The binder covered a surface of a DUF552 domain-containing protein from Archaeoglobi made up of a helix, the neighbouring strands and nearby loops. It was a 125-residue nanobody, numbered here sequentially along its chain. All structures and binding effects were computed, and none was measured.

Target sequence: MGIIDKILGKSEKLNIDEYEELDLSEYEAEISEAAGVYIRVAEVTGLNEVPEIKREIYDGNIVVADIAFIKHDKLTLDRVLKDLRQLAEDVKGDIVGLGEDYVIITPTGIKVDRNKIRSSSR

Starting nanobody: QVQLVESGGGSVQAGGSLRLSCVASGDTYNIDAMGWFRQAPGKEREGVAALNTGSGSTYYADSVKGRFTVSLDNAKNTVYLQMNSLKPEDTALYYCAASRGWFGFPILWPLYDYWGQGTQVTVSA

Folding the sequences together gives this model.
């Protein structure tokens, strides 16, 4: 149970009716909460969403920020991205763009591997 | 771990042309965006032109559309900025920049990881 609790994460729930389920039922909320990391999607329409993104990162969650709504507002977009980059640096996480519309921000201990999975290395 | 070296700056009269070059060296395998940025005295750094090295998509600031062309020579790891019909307002220190990442919006200067030292462009009236 100790090692399994760390591995399960927040994305799965056990519905198996076994002896450990009685113990797990008593701790069901803890096992679900022992799912350690969420990926949150943020719709960024301006600077107002930045504080909540920061909170998620400080809480150890990953944020995928949808910036499509502000792509034409260059001043606001630059301010938002500057703040998010500072956040990633402050927590020693990471920040990268994904496609045309998304930015991934990661918390302490999580990095984005820039080596893309594609054909075998040649 | 990526080094960028700009060249091709100089002084020209308004209406003239210049071609900037930026050679990337080091761990360039995962460079997904390269671009040109500029900073005039007393102003903030601004994006000029950029490209996504995978898709070939390009971006231009409105102030340079139709006058500037960004291009990439993958074999030489070199990005170029052809600047035509230059105006005194184009006077600035021009920086090459590169990012390792999954960029699809290449003018996002806060997401660029590597920067050159800059090359001066001066356009006289």
């Amino acid at each position: 149970m100790g090692i399994i609790d760390k591995i399960l994460g927040k994305s799965e729930k056990l519905n198996i009716d076994e002896y450990e389920e009685l113990d797990l039922s008593e701790y069901e909320a803890e096992i679900s909460e022992a799912a350690g990391v969420y990926i949150r999607v943020a719709e960024v329409t301006g600077l107002n969403e930045v504080p909540e993104i920061k909170r998620e990162i400080y809480d150890g969650n990953i944020v995928v920020a949808d910036i499509a709504f502000i792509k034409h507002d260059k001043l606001t977009l630059d301010r938002v991205l500057k703040d998010l980059r500072q956040l990633a640096e402050d927590v020693k996480g990471d920040i990268v763009g994904l496609g045309e519309d998304y930015v991934i921000i990661t918390p302490t201990g999580i990095k984005v591997d820039r080596n893309k999975i594609r054909s075998s290395s040649r | 771990q990526v080094q960028l070296v700009e060249s091709g700056g100089g002084s020209v009269q308004a209406g003239g042309s210049l071609r900037l070059s930026c050679v990337a060296s080091g761990d360039t395998y995962n460079i997904d965006a390269m671009g040109w940025f500029r900073q005039a005295p007393g102003k903030e750094r601004e994006g000029v032109a950029a490209l996504n090295t995978g898709s070939g998509s390009t971006y231009y600031a409105d102030s340079v559309k139709g006058r500037f062309t960004v291009s990439l020579d993958n074999a030489k790891n070199t990005v170029y900025l052809q600047m035509n019909s230059l105006k005194p307002e184009d006077t600035a220190l021009y920086y090459c920049a590169a990012s390792r990442g999954w960029f699809g919006f290449p003018i996002l200067w806060p997401l660029y990881d590597y920067w050159g030292q800059g090359t001066q462009v001066t356009v006289s009236a």

Initially, the nanobody's CDR3 loop lay across the target's helix and the strand around Gly97, while CDR1 reached the target's Arg114 to Lys116. Every substitution was made in the binder, on the best design so far.

In trial 1, with W102I, G104D and L111G, predicted binding suffered. The binder's Trp102 had rested against target Gly97, Leu98 and Lys116, and its Leu111 against target Ile95. Smaller side chains may have weakened this packing, but the variant could not be placed reliably.

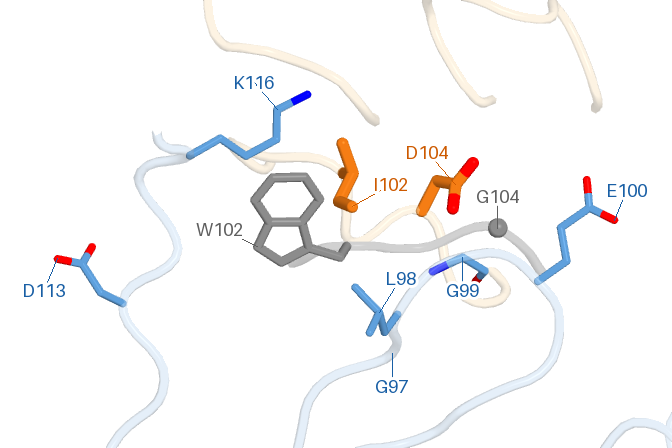
W102I and G104D near target Gly97, Leu98 and Lys116, with old side chains gray, new ones orange and target residues blue. These views use one predicted model apiece and draw its polar contacts as dashes; some don't hold up in repeat predictions, and the text doesn't count them.

Carrying G101R, W109L and Y112L, the binder in trial 2 formed a predicted interaction that roughly matched the starting one. Its Arg101 gained a backbone hydrogen bond with target Gly97 and packed against Ile95 and Val96, but approached the like-charged Arg85 and Arg114. Binder residue 112 lost its backbone hydrogen bond to target Arg85. Gains and losses may have cancelled, and the substitutions were dropped.

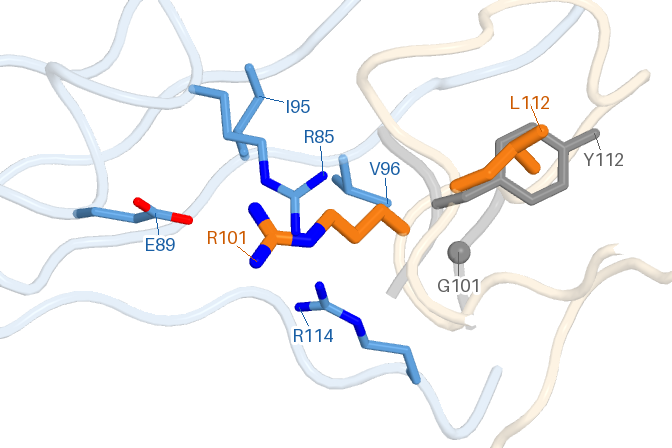
G101R and Y112L near target Arg85, Ile95, Val96 and Arg114.

In the model, Y29S, D32N and D113R appeared to leave the binder worse at binding in trial 3. They removed the acidic groups through which binder Asp32 and Asp113 had formed salt bridges with target Lys116 and Arg85. This was a plausible cause, although no dependable pose emerged.

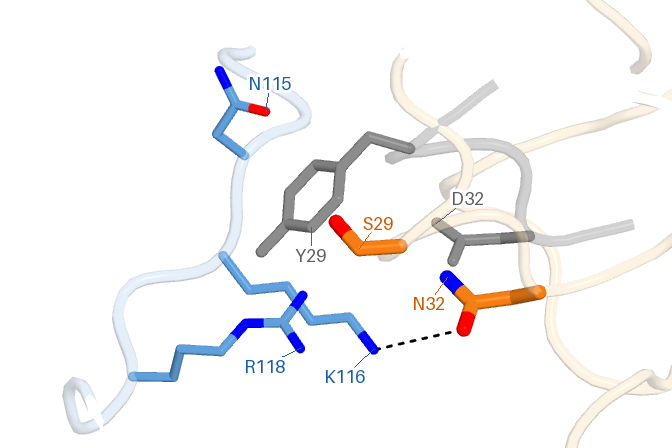
Y29S and D32N near target Asn115, Lys116 and Arg118.

Benchmarked against the starting design, the F103S and P110A variant of trial 4 ranked about equally for predicted binding. The binder's Phe103 had only grazed the target, whereas Pro110 had leaned on target Leu81 and Lys82. The variant's placement was uncertain, so the tie revealed little and it was not kept.

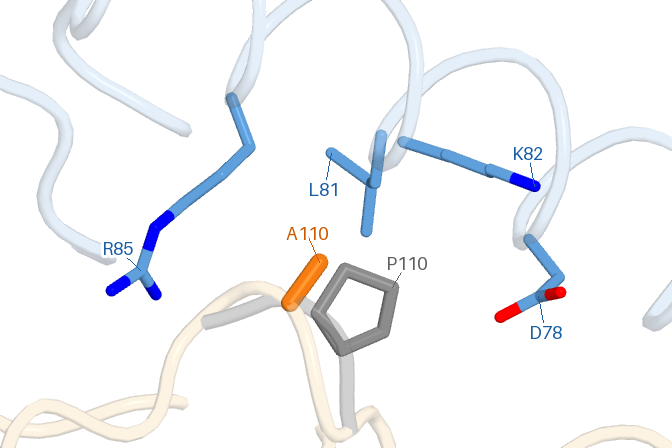
P110A near target Leu81, Lys82 and Arg85.

The G104R and Y112D variant of trial 5 looked like a worse binder in the prediction. Binder Gly104 had made no lasting contact, and Tyr112 had bonded to target Arg85 through its backbone. With no trustworthy new pose, the contacts did not explain the decline.

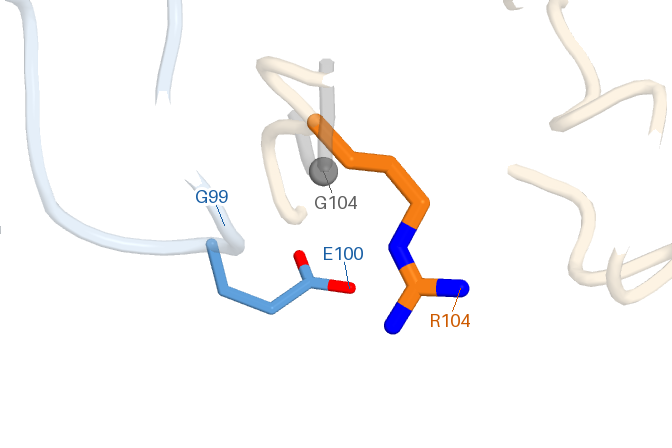
G104R near target Gly99 and Glu100, with the variant laid onto the earlier design's pose.

Given R100G and W102D in trial 6, the model expected improved binding. The binder's Arg100 had bonded to and packed against target Arg114 despite their like charges, whereas Gly100 bonded through its backbone to target Lys116. Binder Asp102 gave up the tryptophan's packing but extended the backbone hydrogen bonding from target Gly97 to Leu98 and Gly99. Reduced repulsion and fuller strand pairing could both have helped, and the pair was carried forward.

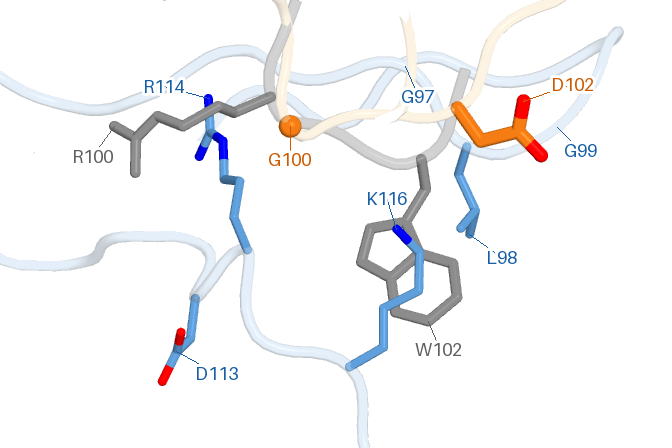
R100G and W102D near target Gly97, Leu98, Gly99, Arg114 and Lys116.

With G100N and P110A in trial 7, predicted binding suffered badly. Both positions had made backbone hydrogen bonds, binder Gly100 to target Lys116 and Pro110 to target Arg85. Replacing glycine and proline can reshape a loop, but the new arrangement could not be established.

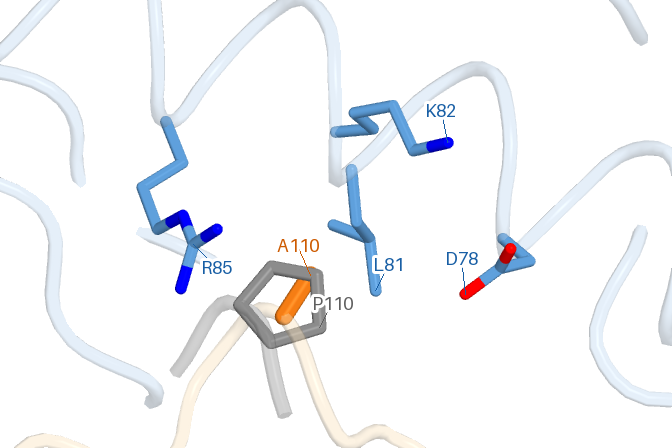
P110A near target Asp78, Leu81, Lys82 and Arg85.

Carrying Y29F and P110A, the binder in trial 8 formed a stronger predicted interaction than the best design so far. Its Ala110 retained the proline's packing on target Leu81, Lys82 and Arg85 and the bond to Arg85, while Phe29 merely brushed target Arg122. These contacts did not account for the gain, though they suggested that the proline ring was dispensable. Both substitutions were kept.

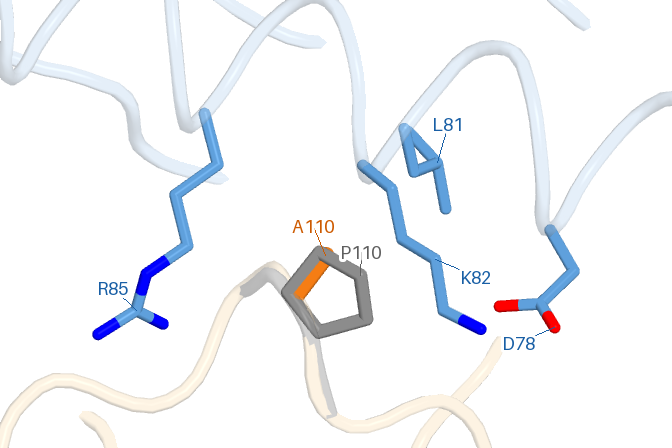
P110A beside target Leu81, Lys82 and Arg85.

In trial 9, D102T, G104L and L111F appeared to leave the modelled binder far worse at binding. Binder Asp102 and Gly104 had paired with the target backbone between Gly97 and Gly99, and Leu111 had nestled among target Leu81, Ile95 and Val103. Added bulk may have crowded these sites, but no reliable pose showed whether it did.

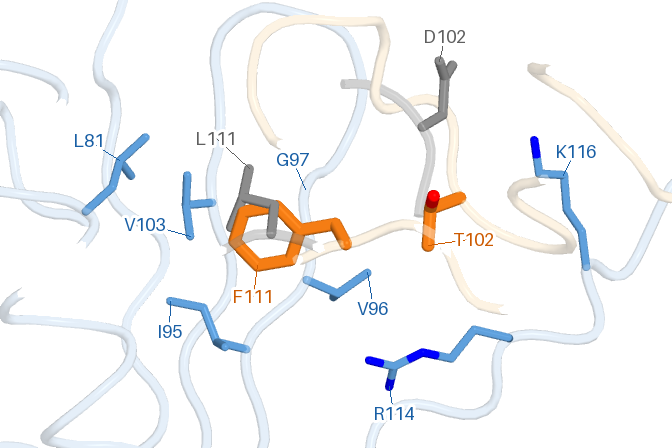
D102T and L111F near target Leu81, Ile95, Gly97 and Val103.

Benchmarked against the best design so far, the G100N and P106L variant of trial 10 ranked far lower for predicted binding and could not be positioned with confidence. Neither binder residue had made firm contact beforehand, so a change in loop shape was a possible, unconfirmed cause.

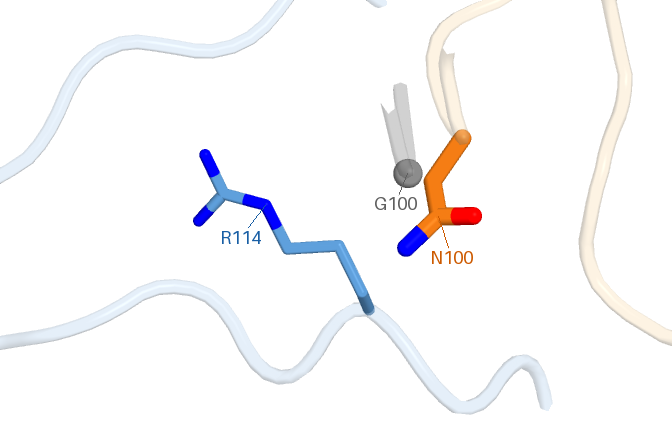
G100N near target Arg114.

The G100N and G104S variant of trial 11 looked, by computation, like a far worse binder. The binder's Gly104 had shared a backbone hydrogen bond with target Gly99. Losing the glycines' flexibility may have hindered the fit in this sequence, though the pose remained unresolved.

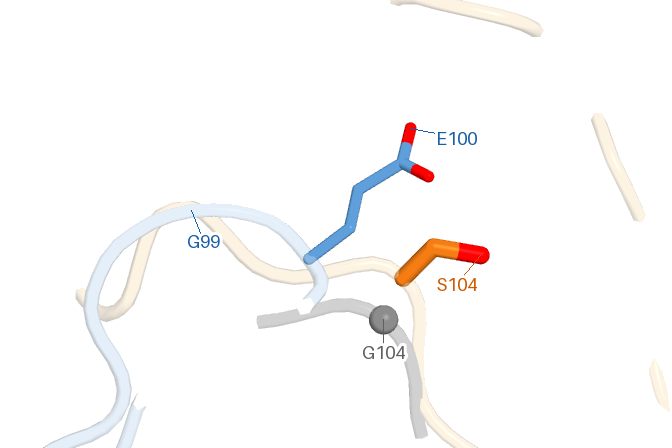
G104S near target Gly99 and Glu100.

Given G100N, G104S and I107G in trial 12, the model expected diminished binding. The binder's Asn100 hydrogen-bonded to target Arg114, and Ser104 lay against target Gly99 and Glu100 without the glycine's backbone bond. Its Gly107 only skimmed target Leu77, and Phe105 lost its packing on target Ile67 and Leu77. That hydrophobic loss may have outweighed a new salt bridge from binder Asp62 to target Lys74.

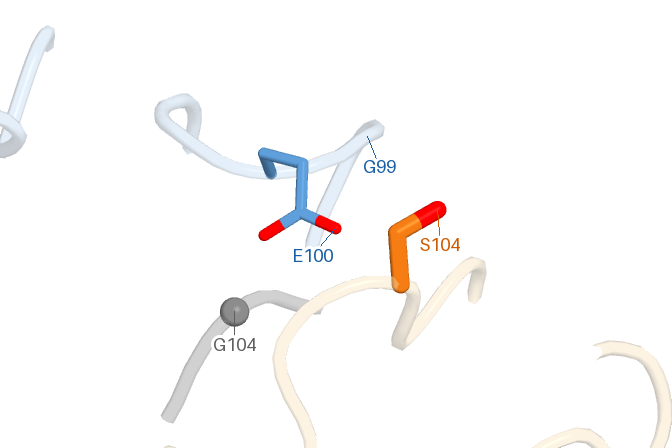
G104S near target Gly99 and Glu100, with the old binder laid onto the new pose.

With G100N, F103N and G104S in trial 13, predicted binding improved, and all three were kept. The binder's Asn100 packed against target Arg114 and bonded to it through its own backbone, while Ser104 hydrogen-bonded to the backbone of target Gly99. Binder Asp102 lost its bond to target Leu98 but gained a salt bridge with Lys116, which binder Asp32 relinquished. Only F103N separated this variant from that of trial 11, so it made the difference in this background. Because Asn103 made no persistent contact, removing the phenylalanine from target Gly97 probably helped indirectly, by letting its neighbours settle.

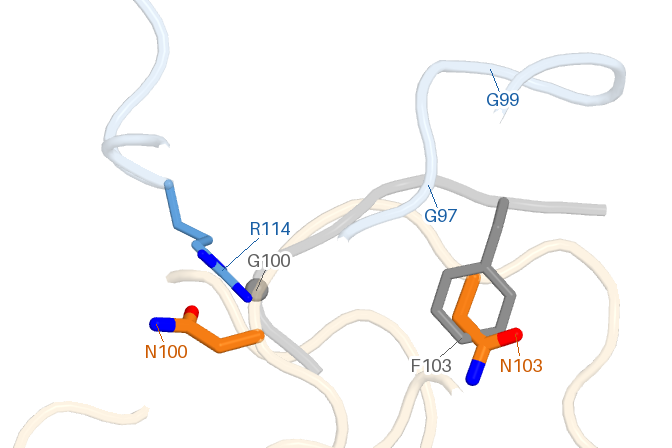
G100N and F103N near target Gly97, Gly99 and Arg114.

Carrying G101E and S104N, the binder in trial 14 formed a far weaker predicted interaction. Its Gly101 had sat close to target Val96, and Ser104 had bonded to target Gly99. Disturbed strand pairing was conceivable, but the pose was uncertain, and arginine's earlier fit at position 101 argued against size alone.

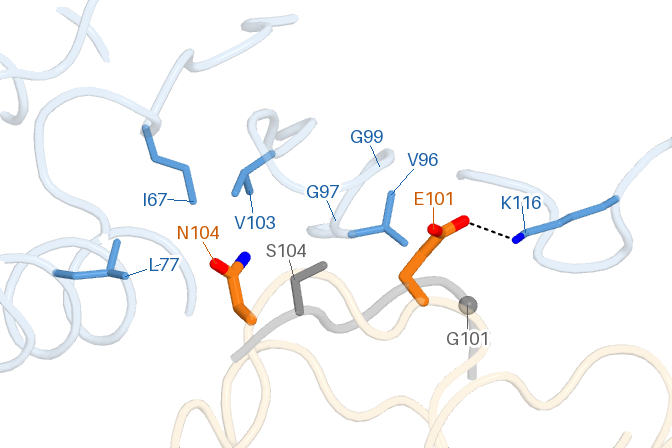
G101E and S104N near target Val96, Gly97 and Gly99.

In the model, N30Y and Y112N appeared to leave the binder far worse at binding in trial 15. The binder's Asn30 had hydrogen-bonded to target Asn115 and Arg118, and Tyr112 to target Arg85. A bulky ring may have suited the polar loop poorly, although no credible pose was obtained.

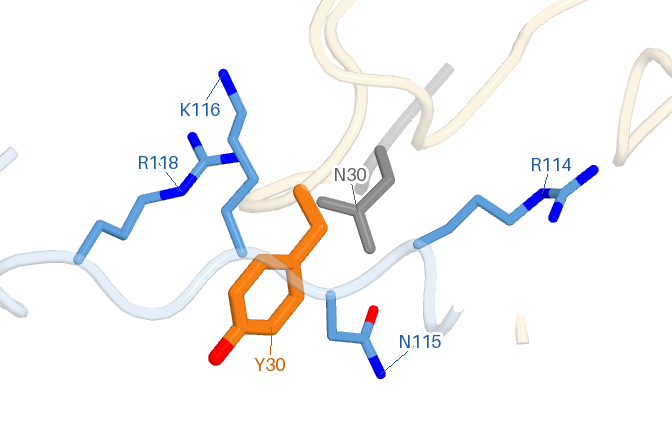
N30Y near target Arg114, Asn115 and Arg118.

Benchmarked against the best design so far, the N100H and L108P variant of trial 16 ranked far lower for predicted binding. Binder His100 still touched target Arg114 but lacked the backbone bond, and Pro108 met target Leu77 and Leu81 instead of Leu77 and Asp78. Binder Asp102 lost its bonds to target Gly97, Gly99 and Lys116, suggesting that the damage had spread along CDR3.

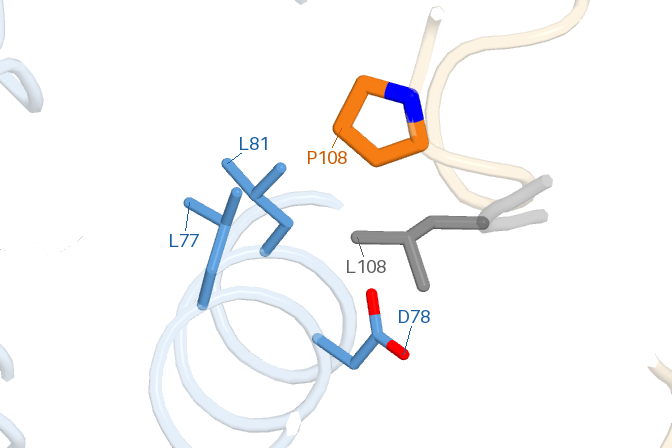
L108P near target Leu77, Asp78 and Leu81.

The F29L and N30K variant of trial 17 looked like a far worse binder in the prediction. Binder Phe29 had scarcely reached target Arg118, whereas Asn30 had bonded to it and to Asn115. A lysine might have been repelled by this basic loop, but the variant could not be placed securely.

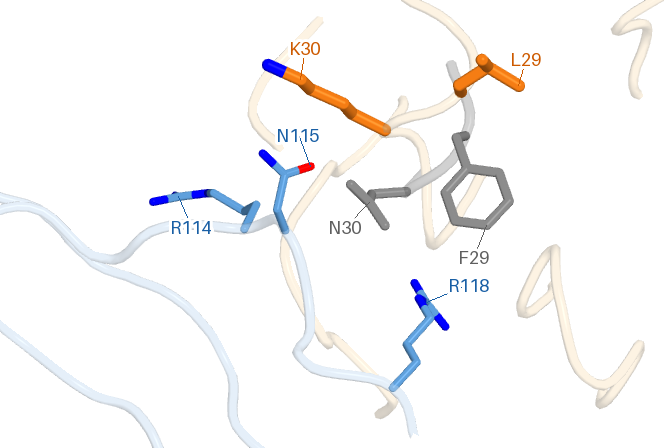
F29L and N30K near target Arg114, Asn115 and Arg118.

Given N30Y, F105W and W109K in trial 18, the model expected greatly diminished binding. Binder Tyr30 bonded to target Asn115 but not Arg118, and Trp105 traded target Lys71 for Leu81, Glu100 and Val103. Binder Trp109 had packed against target Lys82 and Arg85, whereas the like-charged Lys109 held no stable contact. The broader packing at position 105 apparently did not offset the losses.

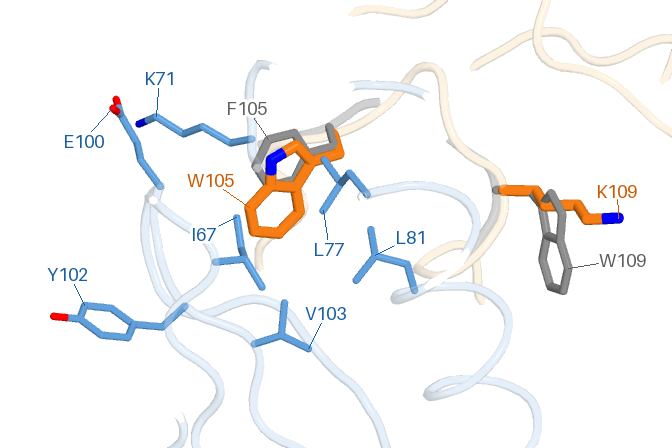
F105W and W109K, with target Ile67, Lys71, Leu77, Leu81 and Val103 drawn.

The best design overall came from trial 13 and differed from the start by Y29F, R100N, W102D, F103N, G104S and P110A. Its predicted binding was far better than the starting design's, and its interface was modelled with moderate confidence.

Final nanobody: QVQLVESGGGSVQAGGSLRLSCVASGDTFNIDAMGWFRQAPGKEREGVAALNTGSGSTYYADSVKGRFTVSLDNAKNTVYLQMNSLKPEDTALYYCAASNGDNSFPILWALYDYWGQGTQVTVSA

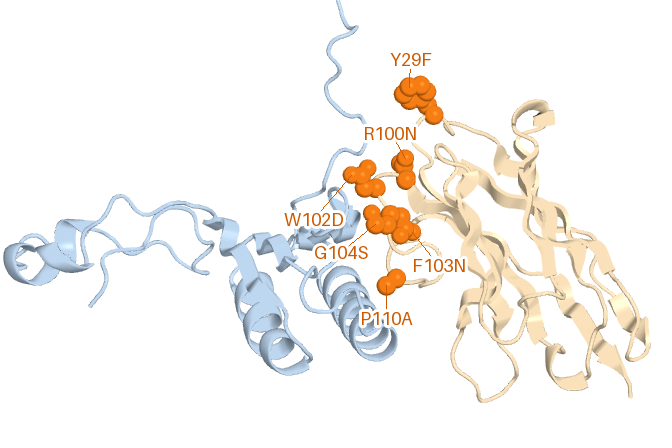
The final complex, with the target pale blue, the binder pale orange and side chains that differ from the start as orange spheres.

The predictions favored a CDR3 that hydrogen-bonded to the target backbone at Gly97 and Gly99, using compact polar residues: Asp102 and Ser104, with Asn103 between them. They also favored hydrophobic cover of the helix and adjacent strand, with binder Phe105 and Leu108 on target Leu77, Trp109 on Lys82 and Arg85, Ala110 on Leu81, and Leu111 on Ile95 and Val96. The target's basic residues were best met by neutral polar or acidic partners: binder Asn30 at Arg118, Asn100 and Asp113 at Arg114, Asp102 at Lys116, and framework Glu44 at Lys82. The backbone of binder residues 110 and 112 held target Arg85.

Because substitutions came in groups, the warnings were tentative. The predictions disfavored replacing binder Asn30 or Leu111, anything larger than serine at 104, Asn100 and Ser104 with Phe103 still present, and positive charge at 30, 109 or 113.